# Design review: a nanobody against a VRR-NUC domain-containing protein

Target, a VRR-NUC domain-containing protein (possibly a single domain of it): MERERDIEKYLKAQVEEMGGLFMKFVSPGNDGVPDRIAIMPGGHVWFVELKTSKGRTTAIQEWQIEQLKKRDVPAIVVKGMIGARVFIETLRDEQDGLL

Starting nanobody: AVQLQASGGGFVQPGGSLRLSCAASGFTFSYYAMGWFRQAPGKEREFVSYIESYSGSTYYEDSVKGRFTISRDNSKNTVYLQMNSLRAEDTATYYCAAGRPGFSWYREDYYKYWGQGTQVTVSS

The site covered two helical stretches of the target, Glu62 to Arg71 and Ile82 to Glu94, the loop and strand between them, and nearby Trp46 and Leu99. The nanobody's CDR3 loop made most of the starting contacts, joined by Tyr31 from CDR1 and by Glu52 and Tyr59 from CDR2. Numbering runs sequentially along each chain and follows no antibody scheme.

All structures and outcomes here were computed, and no affinity was measured. Each round tested a replacement on the working design, meaning the best one up to that point.

## CDR3 and CDR2 around the target's strand and Lys69

In round 1, Phe103→Gly was predicted to leave binding about the same, and the starting sequence remained the working design. The CDR3 ring had rested against target Trp46 and Pro74, whereas glycine made a backbone hydrogen bond to Lys69. Binder Ser57 gained a hydrogen bond to target Glu62, binder Tyr59 reached Lys69, and binder Arg100 traded its Glu94 salt bridge for packing against Thr90. These adjustments may have offset the missing ring.

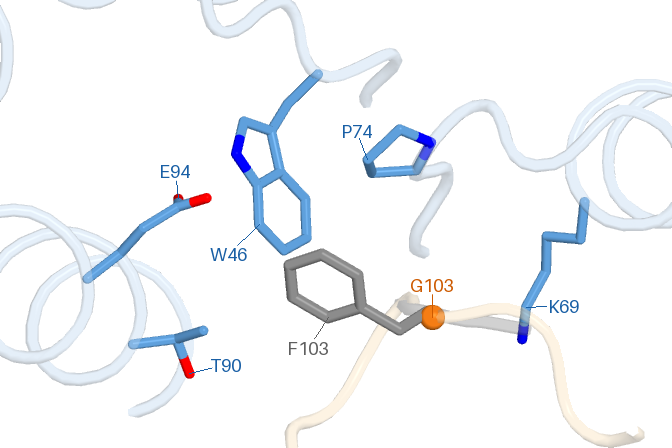
Phe103→Gly near target Trp46, Lys69 and Pro74, with the old side chain in gray, the new residue in orange and target residues in blue. Here and below, any dashes link polar atoms that lie close in one sampled model; only those that persist from model to model count as bonds in the text.

Round 2 tried Gly102→Phe, which weakened predicted binding and was dropped. This CDR3 glycine had formed a backbone-to-backbone hydrogen bond with Ala75 in the target's strand, and the variant could not be placed reliably. Such a close approach of two main chains probably left little room for a ring.

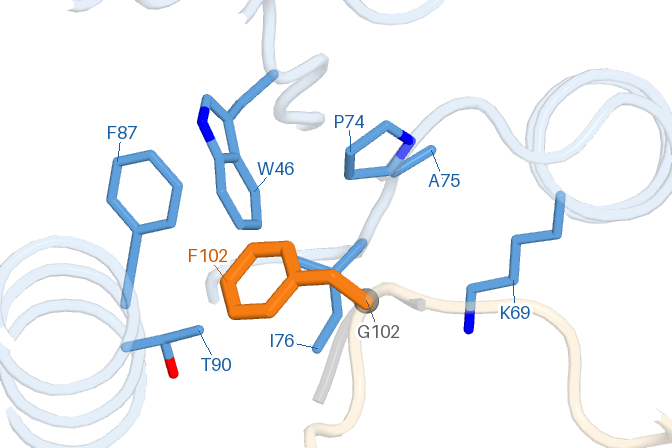
Gly102→Phe beside target Trp46, Pro74, Ala75 and Ile76.

Glu52→Trp, in round 3, was predicted to weaken binding greatly and was not kept. The CDR2 glutamate had formed a salt bridge with target Lys69, while tryptophan gave no dependable model of the complex. Both the lost charge and the added bulk may have contributed.

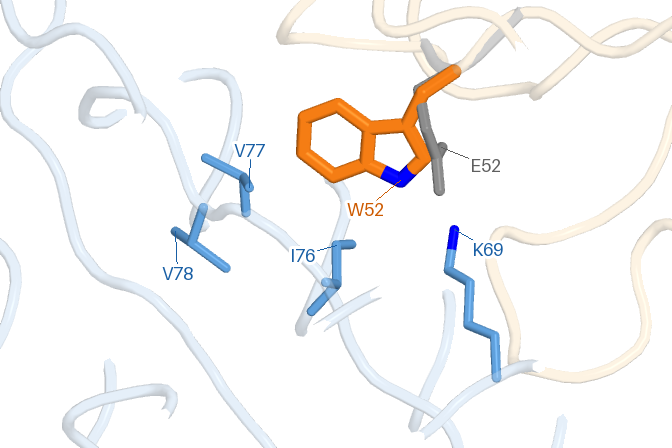
Glu52→Trp, overlaid on the earlier design's pose, near target Lys69, Ile76 and Val77.

In round 4, Gly102→Asp sharply weakened predicted binding, so glycine stayed. No trustworthy arrangement emerged to show whether the backbone bond to target Ala75 survived. A carboxylate would probably be costly to bury beside the target's nonpolar Pro74 and Ile76.

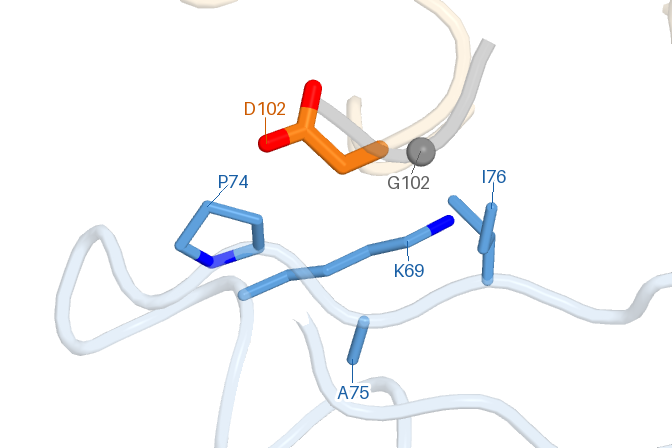
Gly102→Asp beside target Lys69, Pro74, Ala75 and Ile76.

Round 5 introduced Ser104→Tyr, which was predicted to weaken binding substantially and was set aside. The CDR3 serine had only grazed target Lys69 and Asp72, yet with tyrosine the nanobody's placement became uncertain. Light contact apparently did not mean there was space for a larger side chain.

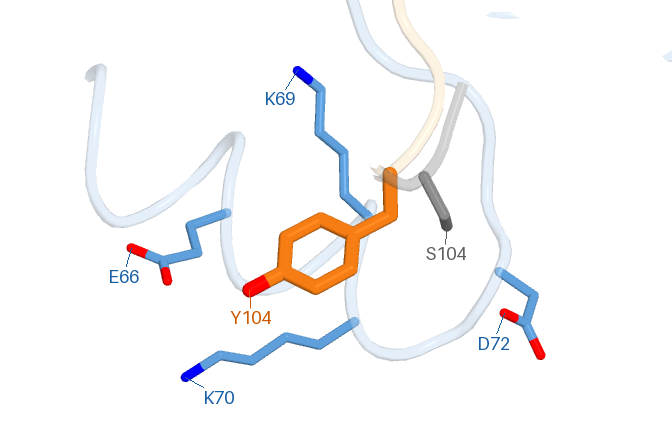
Ser104→Tyr near target Glu66, Lys69, Lys70 and Asp72.

With Gly102→Leu in round 6, modelled binding became much weaker, and the working design was again unchanged. Where glycine had paired with target Ala75, leucine yielded no reliable complex. Aromatic, acidic and aliphatic replacements had all lost ground, suggesting that the position needed glycine's small size or backbone freedom.

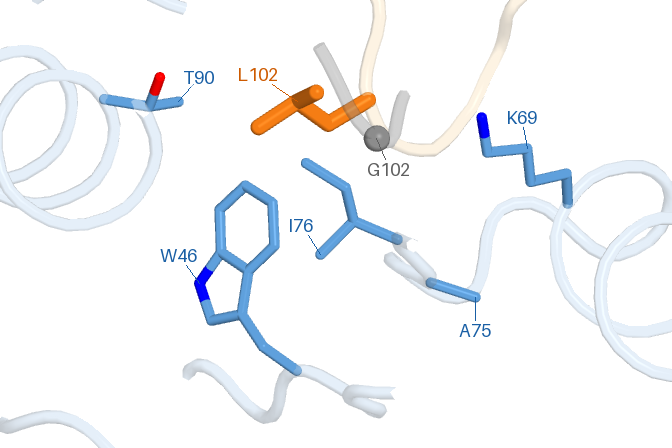
Gly102→Leu beside target Trp46, Ala75, Ile76 and Thr90.

## CDR1 and CDR2 at the flanking helices

In round 7, Tyr31→Asp was predicted to strengthen binding and entered the working design. The CDR1 aspartate lay against target Val86, as tyrosine had. In CDR3, Arg100 exchanged its salt bridge to target Glu94 for bridges to Glu89 and Asp93 and settled against Thr90, while binder Tyr106 lost a hydrogen bond to target Asp72. The benefit may have come from the arginine's new position, although the contacts did not explain why it moved.

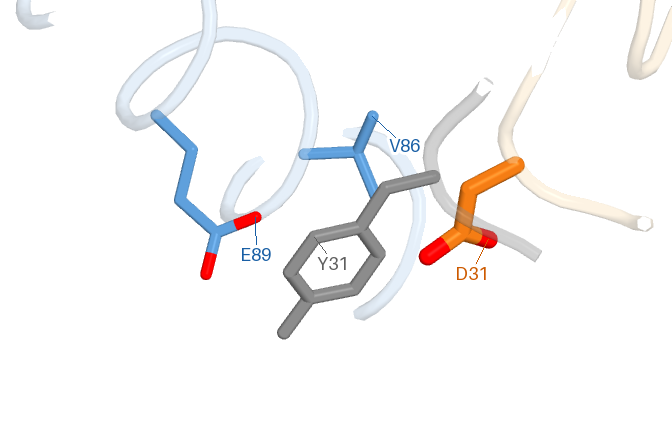
Tyr31→Asp beside target Val86 and Glu89.

Ser57→Lys, tested on that design in round 8, greatly weakened predicted binding and was discarded. The CDR2 serine had made only glancing contact with target Glu62. Lysine might seem a natural partner for that acid, but the variant had no well-defined placement, and the cause remained unclear.

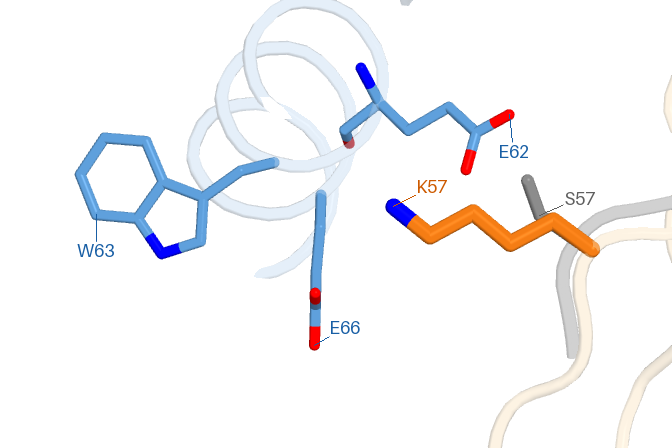
Ser57→Lys, overlaid on the earlier design's pose, near target Glu62, Trp63 and Glu66.

## The polar contacts of CDR3 and CDR2

Round 9 tried Ser104→Arg, which was predicted to weaken binding severely and was not retained. In the working design, the serine now formed hydrogen bonds to target Asp72 and the backbone of Lys69. Arginine produced no credible complex despite the nearby acid. Together with the tyrosine result, this pointed to a tight space suited to a small polar group.

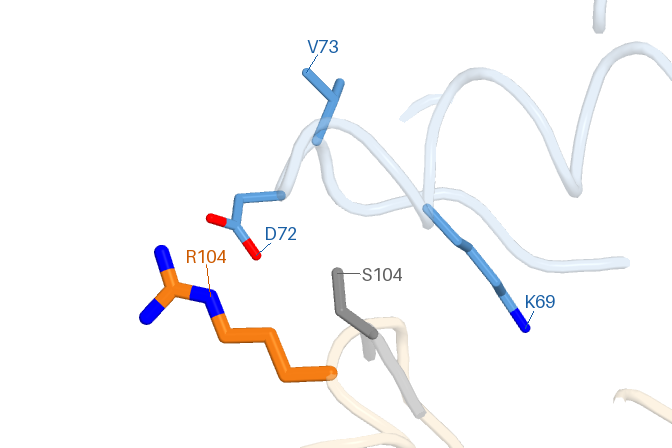
Ser104→Arg beside target Lys69, Asp72 and Val73.

In round 10, Arg100→Tyr weakened computed binding, so arginine stayed. Tyrosine preserved the packing against target Thr90 and Leu99 and both touched and hydrogen-bonded to Asp93, but the salt bridges to Glu89 and Asp93 were gone. Elsewhere, binder Arg107 lost its bridge to target Asp72, and binder Phe103 and Trp105 lost some packing. New contacts from binder Tyr32 and Tyr54 apparently did not compensate, suggesting that this acidic helix preferred a positive partner.

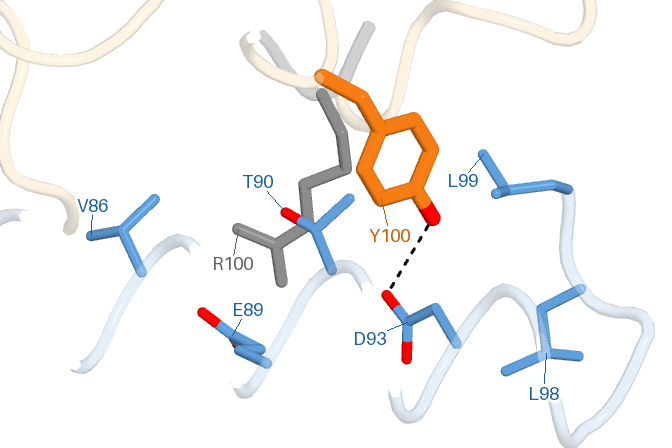
Arg100→Tyr near target Glu89, Thr90, Asp93 and Leu99.

Glu52→Tyr followed in round 11, was predicted to weaken binding by a wide margin, and was dropped. Like tryptophan, it put a neutral ring in place of the salt bridge to target Lys69 and left the binding geometry unresolved.

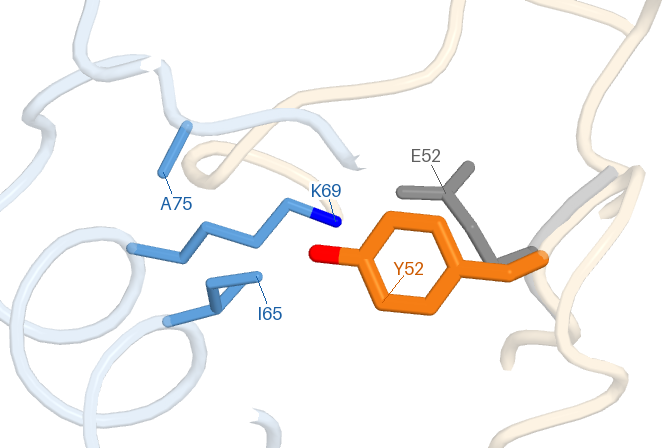
Glu52→Tyr, overlaid on the earlier design's pose, near target Ile65, Lys69 and Ala75.

## The Trp46 patch and the Lys69 helix

In round 12, Phe103→Tyr was predicted to strengthen binding greatly and joined Asp31 in the working design. The ring kept its contacts with target Trp46, Pro74, Thr90 and Leu99, and the residue gained a hydrogen bond to Glu94. Tyrosine plausibly suited a nonpolar patch with an acid at its rim, since it added a hydroxyl without giving up the ring. Binder Tyr54 also reached target Ile82, and binder Tyr106 bonded to the backbone of Lys69. The gain came despite binder Asp31 now lying near the like charge of target Glu89.

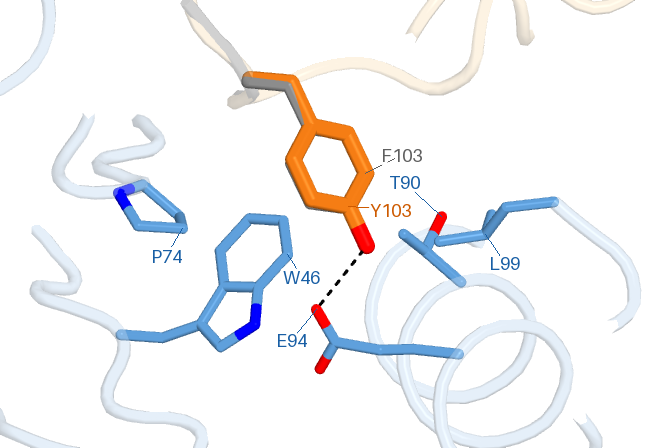
Phe103→Tyr among target Trp46, Pro74, Thr90, Glu94 and Leu99.

Round 13 tested Glu52→Asp, which made predicted binding much weaker and was rejected. The shorter acid still formed a salt bridge with target Lys69. However, binder Ser55 left target Val77 and binder Tyr106 lost its bond to the Lys69 backbone, although the close approach of Asp31 to target Glu89 was relieved. Holding the bridge with a shorter side chain may have pulled the loops out of position, implying that reach mattered as well as charge.

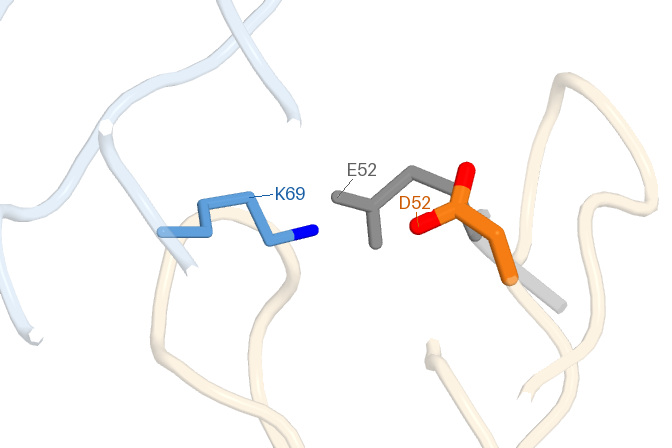
Glu52→Asp beside target Lys69.

Trp105→Glu, in round 14, was expected to weaken binding heavily and was not carried forward. The CDR3 tryptophan had lain across target Glu66, Lys69 and Lys70, while glutamate made a salt bridge to Lys69. Hydrogen bonds also disappeared between binder Tyr103 and target Glu94, and from binder Tyr106 and Tyr110 to target Asp72. A charge pair was probably a poor substitute for a broad ring covering the carbon chains of these charged residues.

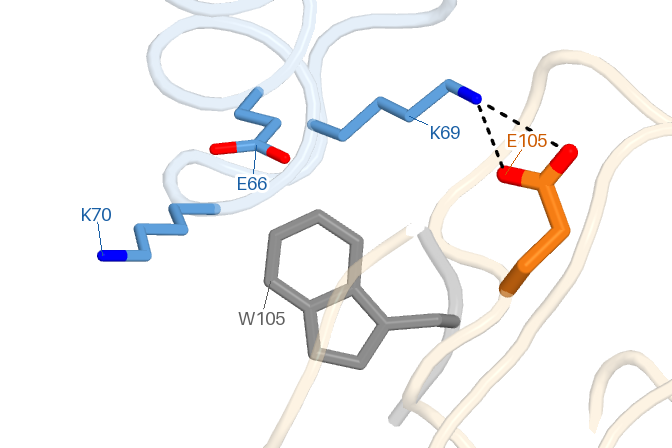
Trp105→Glu against target Glu66, Lys69 and Lys70.

In round 15, Tyr103→Glu sharply weakened modelled binding, so tyrosine remained. The variant could not be positioned with confidence. It lacked the ring that had covered target Trp46 and Pro74, and its charge would probably repel Glu94, the tyrosine's hydrogen-bond partner.

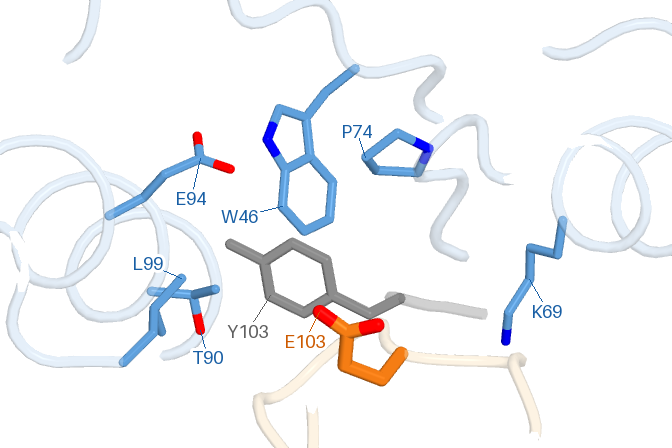
Tyr103→Glu, overlaid on the earlier design's pose, near target Trp46, Pro74 and Glu94.

Round 16 tried Tyr103→His, which was predicted to weaken binding greatly and was also dropped. Histidine still touched target Trp46 and Pro74 and hydrogen-bonded to Glu94, and it added a backbone bond to Lys69. It no longer lay against Thr90 or Leu99, however, and binder Tyr110 lost its packing against target Asp72. The bond to Glu94 seemed insufficient without the larger ring's coverage.

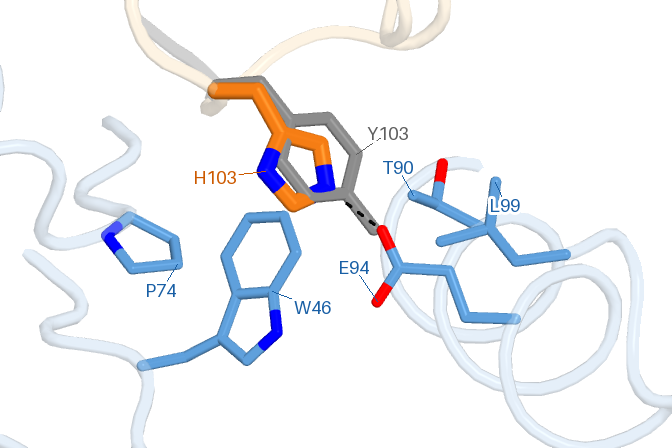
Tyr103→His among target Trp46, Pro74, Thr90, Glu94 and Leu99.

## The interface as a whole

The best design was that of round 12, carrying Tyr31→Asp + Phe103→Tyr. It was predicted to bind much more strongly than the starting nanobody, and its interface was modelled with confidence.

Final nanobody: AVQLQASGGGFVQPGGSLRLSCAASGFTFSDYAMGWFRQAPGKEREFVSYIESYSGSTYYEDSVKGRFTISRDNSKNTVYLQMNSLRAEDTATYYCAAGRPGYSWYREDYYKYWGQGTQVTVSS

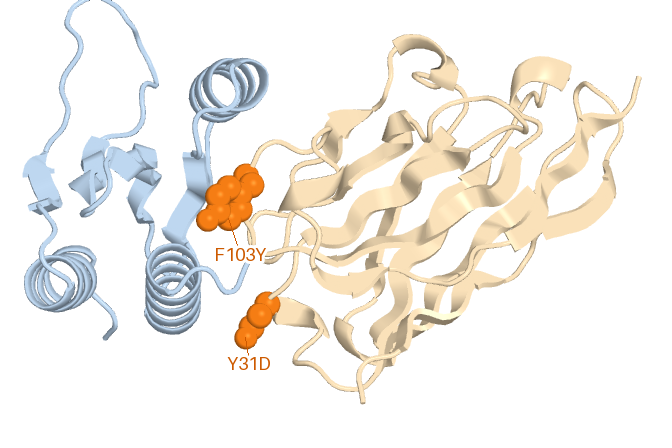
The final complex, with the target in pale blue, the nanobody in pale orange and the side chains from Tyr31→Asp + Phe103→Tyr as orange spheres.

The predictions favored a binder whose CDR3 met the target's strand at Ala75 through Gly102, with large aromatics close by. Tyrosine did best at binder position 103, covering the Trp46 patch while reaching Glu94, although glycine's earlier tie with phenylalanine suggested that a ring alone was not decisive. Binder Trp105 covered the Lys69 helix. Among the binder's polar residues, the predictions favored glutamate at 52 for target Lys69, arginine at 100 for Glu89 and Asp93, and a small serine at 104. Aspartate outperformed tyrosine at 31, perhaps indirectly. Binder Tyr106, Arg107 and Tyr110 gathered around target Asp72 but were never varied.

The changes to avoid, by these predictions, were added side chains at binder position 102, bulk at 104, a ring or shorter acid at 52, lysine at 57, tyrosine at 100, histidine at 103, and glutamate at 103 or 105. An opposite charge nearby on the target was not enough to justify a replacement when size, reach or packing suffered.